The target is a bacterial DUF4375 domain-containing protein, and the sequence used here may be just one domain of it.

Target sequence: MDLRPTLQPSKIDEELAARLAELAAKIDGARPGEWEEWLAEFNNLASTSIPFGHFQGIYGGEDHIDWVRRILHEEQTTPAEDVTREELIEIVCRAMPENGYADHQAYMEILDKNVPRPDASNLIFYPPDYDAATNTWADGRMMGEYDPTPEQIVDWALQPDPRNAEQ

Starting binder sequence: GIVEILLPKRGNPNQSIGLVESSKGKIYRFTVLREGDNYVLKADDKSLTVPVSEIKNKEDLEKALEEVIDLVEQ

Predicted structure:
């Protein structure tokens, strides 16, 4: 399916992203007294107000450059008008890492901006009723059983509380 | 090794999620949660808690995740 231009990624400033990633790497794990100027510079350059604590533990995830690219995509992505379920399904298809789209992270941000569920792109990785304490879902299912379709992700993303909506 | 990992956006700053491939070629969903001075790594029904100071880079994280995956695949 072709997507209209407002539902496609815009280019980000890669030189800016590289500068921000260098700052993020310094802020991540910084000690008291080391980070205040780096944080202020990051937030000034990116036009953000991200607190110090949000930089911590990036090693548990993406490289700093990929984290920064997500921030820049989030900052420049705006909601589109009259987005259809079929358009959202295509966006999720492009956002899922296994489908091999180079821009998949940007499509995660486009999804998140066009549905009522906060951070809906997390549904690609774990279910809406994920219980972190037991690492289970759906009344005790193991995470190895979680294999959502794009359609299922969209249906969850369109509902504020998918568990209540299934009654 | 790590196939894909996603840092949380502004909603939950201490949790990362992703996909890791075992030495047997099987793909697992994992989470990494920071609790104070520790990371809690989870995959399937197994977990491992490691000090934050022991995870300094992506290679350290991959080694810790391999340990969790070894527990899953016992």
């Amino acid at each position: 399916m072709d997507l209209r231009p407002t539902l496609q990624p815009s280019k980000i400033d890669e030189e800016l992203a590289a500068r921000l990633a260098e700052l993020a790497a310094k802020i991540d794990g910084a000690r008291p007294g080391e980070w205040e100027e780096w944080l202020a510079e990051f937030n000034n350059l990116a036009s953000t107000s991200i607190p110090f604590g949000h930089f911590q533990g990036i090693y548990g995830g993406e490289d700093h450059i990929d984290w920064v690219r997500r921030i820049l995509h989030e900052e420049q992505t705006t909601p589109a008008e009259d987005v259809t379920r079929e358009e959202l399904i295509e966006i999720v298809c492009r956002a899922m890492p296994e489908n091999g789209y180079a821009d998949h992270q940007a499509y995660m941000e486009i999804l998140d901006k066009n549905v009522p569920r906060p951070d809906a792109s997390n549904l690609i990785f774990y279910p809406p009723d994920y219980d972190a304490a037991t690492n289970t879902w759906a009344d005790g299912r193991m995470m190895g059983e979680y294999d959502p379709t794009p359609e299922q992700i969209v249906d969850w993303a369109l509902q504020p509380d998918p568990r209540n909506a299934e009654q | 090794g790590i196939v894909e990992i996603l840092l949380p956006k502004r909603g939950n700053p201490n949790q990362s999620i992703g996909l890791v491939e075992s030495s047997k070629g099987k793909i697992y969903r994992f989470t990494v949660l920071r609790e104070g001075d520790n990371y809690v790594l989870k995959a399937d029904d197994k977990s491992l808690t490691v000090p934050v100071s022991e995870i300094k880079n992506k290679e350290d994280l991959e080694k810790a995740l391999e340990e969790v995956i070894d527990l899953v695949e016992q």

The site spans helices and loops, including target residues H54 to E62, R70, P97, S121 to N135 and M142 to P148. All structures and outcomes below are computed predictions, with no experimental testing behind them. Each variant is made from the best design so far, called the parent, and compared with it.

## Variant 1: L6Q

Problem: What happens when L6Q puts a polar amide in the binder's first strand?

Solution: The variant ranks about the same, so the starting design remains the parent. Neither has a reliable placement on the target, leaving no contacts to compare.

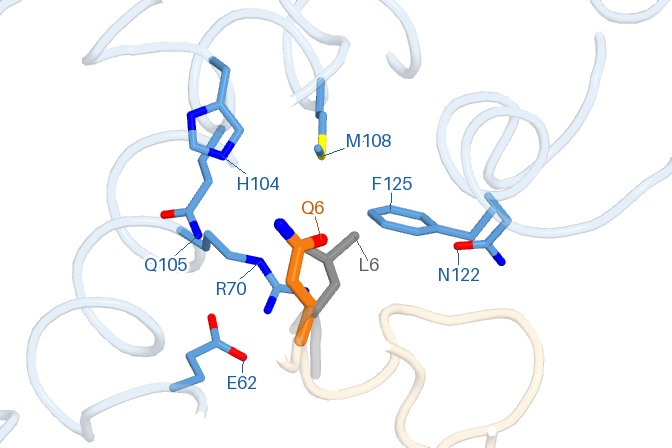
L6Q is shown with the old side chain in gray, the new one in orange and target residues, including H104, M108 and F125, in blue. Dashes in these pictures mark polar contacts in a single prediction; the discussion ignores those that don't recur across predictions.

## Variant 2: G11Y and K56L

Problem: How does the binder fare with G11Y in its first strand and K56L in a loop?

Solution: It ranks worse, and both edits are dropped. The pose remains uncertain, and neither the added ring nor the lost charge can be singled out.

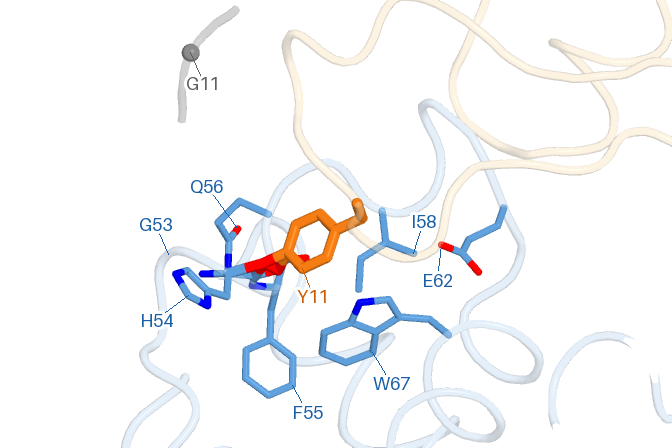
G11Y is shown near target H54, F55 and W67, with the old binder laid onto the new pose.

## Variant 3: L61F

Problem: L61F places an aromatic ring in the binder's helix. Does it matter?

Solution: The ranking is essentially unchanged, and the parent stays. There is still no dependable pose to interpret.

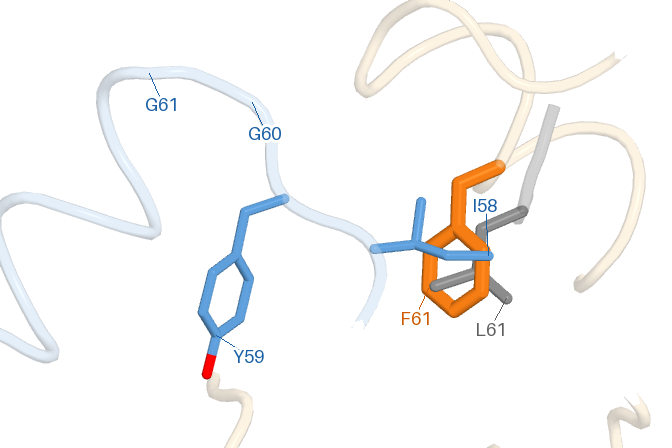
L61F appears with target I58, Y59, G60 and G61.

## Variant 4: I17T and L19I

Problem: What follows from making I17T and L19I together in the second strand?

Solution: This variant outperforms the parent in silico and replaces it. A credible pose emerges, with binder T17 against target F125 and Y126, and binder I19 against target P97 and F125. These β-branched side chains suit strands and may fit this ring-rich surface well, though their separate contributions are unknown.

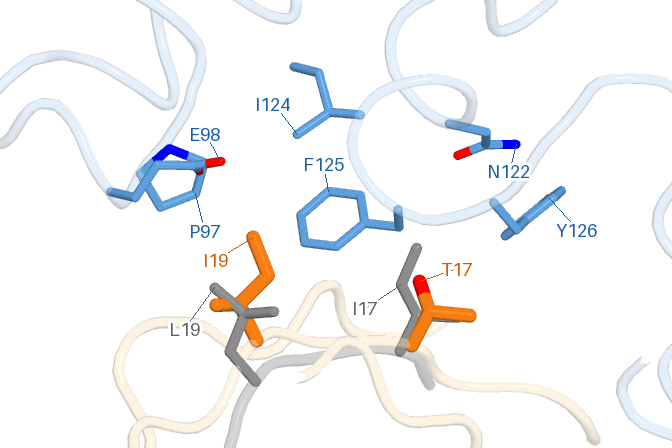
I17T and L19I are shown with target P97, F125 and Y126.

## Variant 5: K9T

Problem: K9T shortens a first-strand side chain and removes its charge. What is the effect?

Solution: The variant ranks far worse, so K9 stays. In the parent, this lysine forms a salt bridge with target E109, despite lying near the positive target R70. With threonine the pose becomes uncertain, suggesting that the attraction outweighs the repulsion.

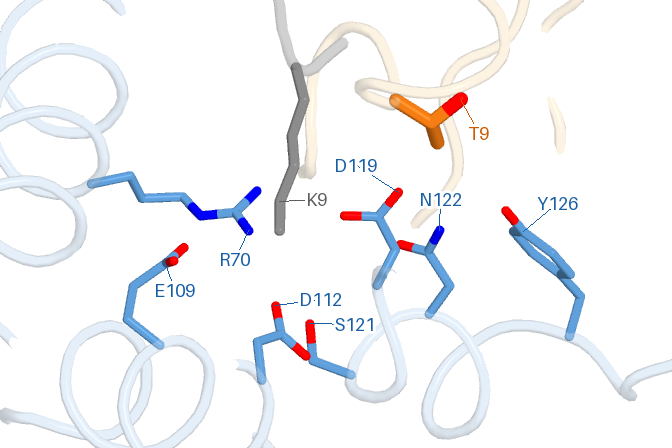
K9T is laid onto the parent's pose near target R70, E109 and D112.

## Variant 6: P13V and K42S

Problem: How do P13V, in a loop, and K42S, in the fourth strand, affect the design?

Solution: Together they underperform badly in silico and are discarded. Binder P13 rests on target H54, while binder K42 touches target N135 and hydrogen-bonds to the target backbone at A132 and A133. The variant has no trustworthy placement. Losing proline's rigidity, lysine's reach or both could be responsible.

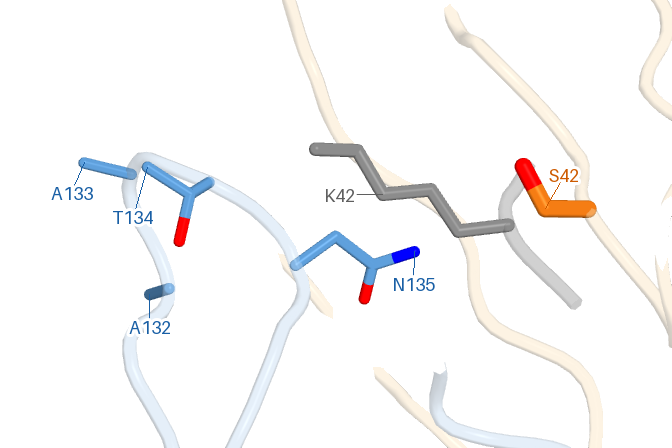
K42S is shown beside target A132 through N135.

## Variant 7: T17L

Problem: What does the larger, more hydrophobic side chain of T17L do in the second strand?

Solution: It ranks worse, and T17 is retained. Leucine keeps threonine's contacts with target F125 and Y126 and also reaches N122. Elsewhere, binder K9 gains packing against target R70, but binder V3, L33 and K42 lose contacts with target P97, A132 and A133, respectively. The extra bulk may nudge the sheet out of position.

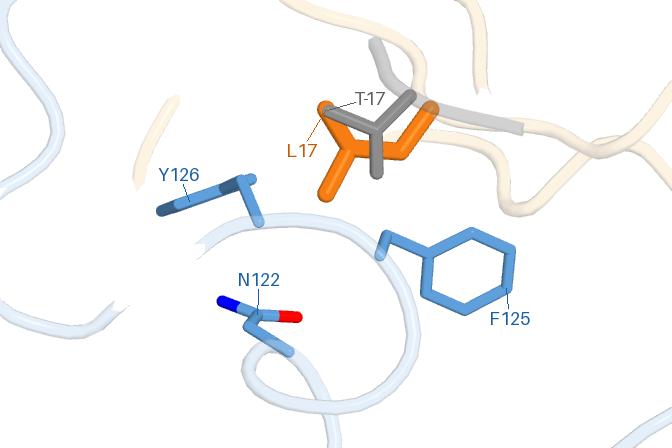
T17L appears beside target N122, F125 and Y126.

## Variant 8: D45R

Problem: D45R reverses a charge in a binder loop. How does it compare?

Solution: The design ranks far worse and is set aside. The parent's aspartate lies against target M142, whereas with arginine the binder cannot be placed reliably. Added length or repulsion from nearby target R141 might explain this.

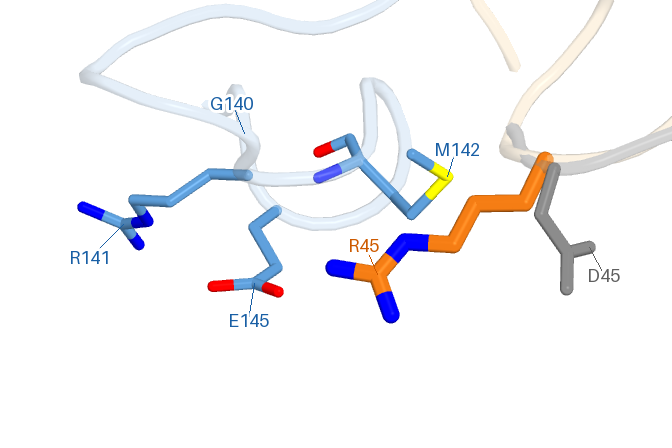
D45R is overlaid on the parent's pose near target R141, M142 and E145.

## Variant 9: T17D

Problem: What happens when T17D brings a negative charge to the second strand?

Solution: The variant underperforms by a wide margin in silico, so threonine stays. Packing against target F125 and Y126 gives way to an uncertain pose. A carboxylate is costly to remove from water and probably suits this aromatic patch poorly.

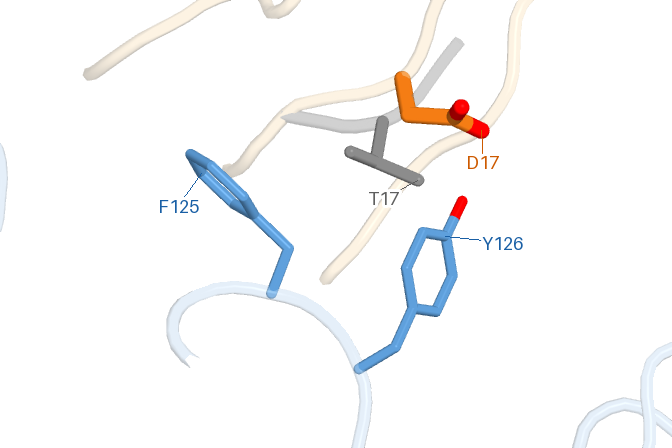
T17D is shown with target F125 and Y126.

## Variant 10: R10E and T17L

Problem: Where does the design rank when the first-strand edit R10E accompanies T17L?

Solution: It ranks worse, and neither edit is kept. In the parent, R10 forms salt bridges with target E74 and E75, and binder T17 meets target F125 and Y126. The variant lacks a dependable pose. Glutamate could repel the acidic pair, but T17L already underperforms alone, so the role of R10E is unclear.

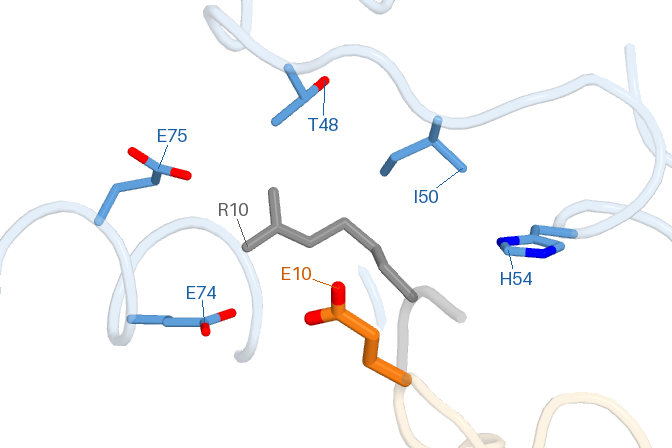
R10E is laid onto the parent's pose near target H54, E74 and E75.

## Variant 11: G11S

Problem: G11S gives a first-strand glycine a small polar side chain. What results?

Solution: The variant ranks far better and becomes the parent. Glycine only grazes target H54, whereas serine hydrogen-bonds to target D119. Binder L7 gains contacts with target D66 and R70, and binder P8 with target I58, although some packing against target P97 and F125 is lost. The new hydrogen bond and a less flexible backbone may steady the strand.

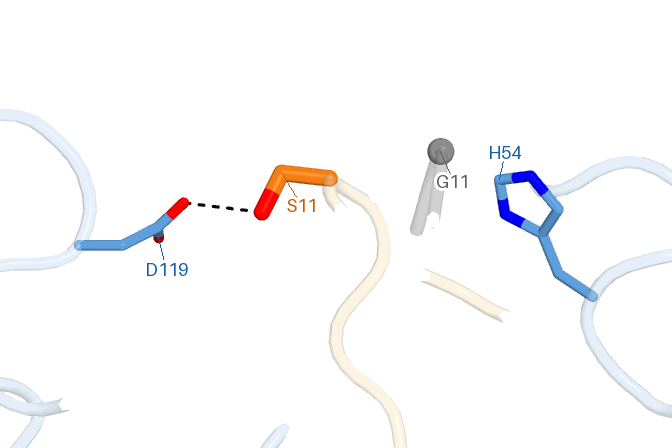
G11S appears with target H54 and D119.

## Variant 12: R10L

Problem: How does the first strand respond to R10L, which trades charge for hydrophobicity?

Solution: This design ranks far worse, so R10 remains. Arginine lies against target I50 and pairs with target E74 and E75, while leucine leaves the placement unresolved. Hydrophobic character alone apparently cannot replace a long, positive side chain here.

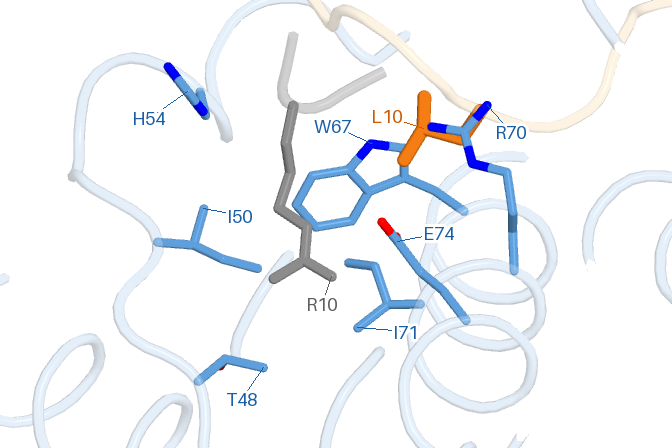
R10L is overlaid on the parent's pose near target I50, W67 and E74.

## Variant 13: D45T

Problem: What comes of making a loop residue neutral with D45T?

Solution: The variant underperforms in silico and is dropped. Threonine touches target M142 as aspartate does, and binder K42 gains a hydrogen bond to the backbone of target A132, so the contacts do not explain the result. Taken with D45R, it suggests that negative charge helps here.

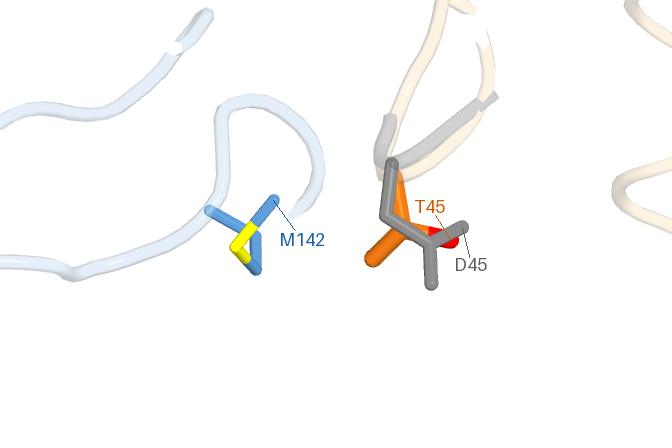
D45T is shown beside target M142.

## Variant 14: R29K

Problem: R29K exchanges one positive residue for another in the third strand. How does it rank?

Solution: It ranks far worse, and R29 is kept. Arginine hydrogen-bonds to the target backbone at I124, F125 and Y146 and lies against target M143 and Y146. Lysine retains only the I124 bond and leans on target F125, while first-strand contacts also rearrange. Arginine's broad guanidinium group probably bridges backbone carbonyls that lysine's amine cannot span.

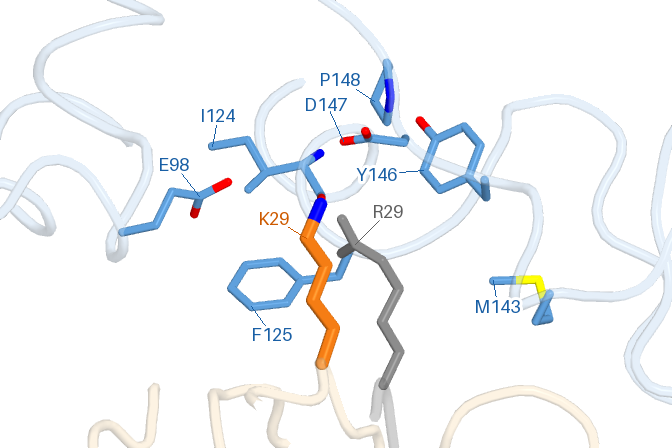
R29K appears among target I124, F125, M143 and Y146.

## Variant 15: G18A and T31L

Problem: What is the joint effect of G18A in the second strand and T31L in the third?

Solution: The pair underperforms heavily in silico, leaving the parent unchanged. Binder G18 brushes target F125, but alanine makes no consistent contact. Binder T31 hydrogen-bonds to target Y130, whereas leucine only rests against target Y130 and A132. Contacts with target I58 and Y59 are also lost. The missing hydroxyl may matter, but neither edit is tested alone.

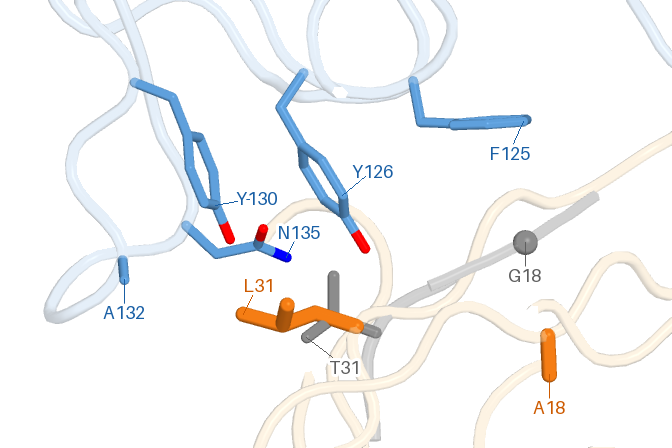
T31L and G18A are shown with target F125, Y130 and A132.

## Variant 16: P8Y

Problem: P8Y replaces a first-strand proline with tyrosine. What follows?

Solution: The variant ranks better and is carried forward. Proline touches target I58, with backbone hydrogen bonds to target W67 and R70. Tyrosine instead lies against target G61 and E62, and its backbone bonds to target Q105. The pose shifts: binder L6 gains target P97 and binder L7 gains target H104 and F125, while binder E4 loses contacts. The benefit may come from this rearrangement as much as from the ring itself.

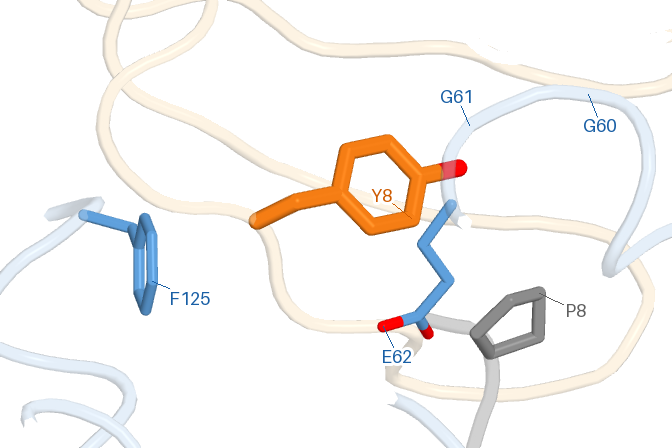
P8Y is shown near target G60, G61 and E62, with the old binder laid onto the new pose.

## What the target wants from a binder

The best design is variant 16, carrying P8Y, G11S, I17T and L19I. It ranks far better than the start, and its interface is predicted with confidence.

Final binder sequence: GIVEILLYKRSNPNQSTGIVESSKGKIYRFTVLREGDNYVLKADDKSLTVPVSEIKNKEDLEKALEEVIDLVEQ

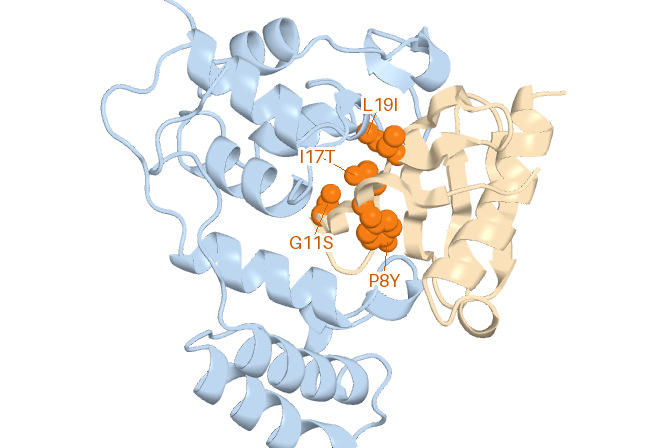
The whole final complex is shown with the target in pale blue, the binder in pale orange and side chains that differ from the start as orange spheres.

The predictions favor covering the target's P97, F125 and Y126 patch with binder L6, L7, I19 and a compact, uncharged T17. Alongside, they favor arginine at binder position 29, bonding to the target backbone, and aspartate at 45, by target M142. Binder T31 and K42 supply hydrogen bonds to the target loop at Y130 and A133, though neither is edited in isolation.

In the binder's first strand, the predictions prefer tyrosine at 8, long positive side chains at 9 and 10, and serine at 11. The evidence for positions 9 to 11 predates the pose shift. In the final model, binder K9 bonds to target S121 and N122, binder R10 bonds to the target backbone at H54 and Q56, and binder S11 shows no clear target contact.

The predictions disfavor removing the charge at binder positions 9, 10 or 45, placing leucine or aspartate at 17, and treating lysine as interchangeable with arginine at 29.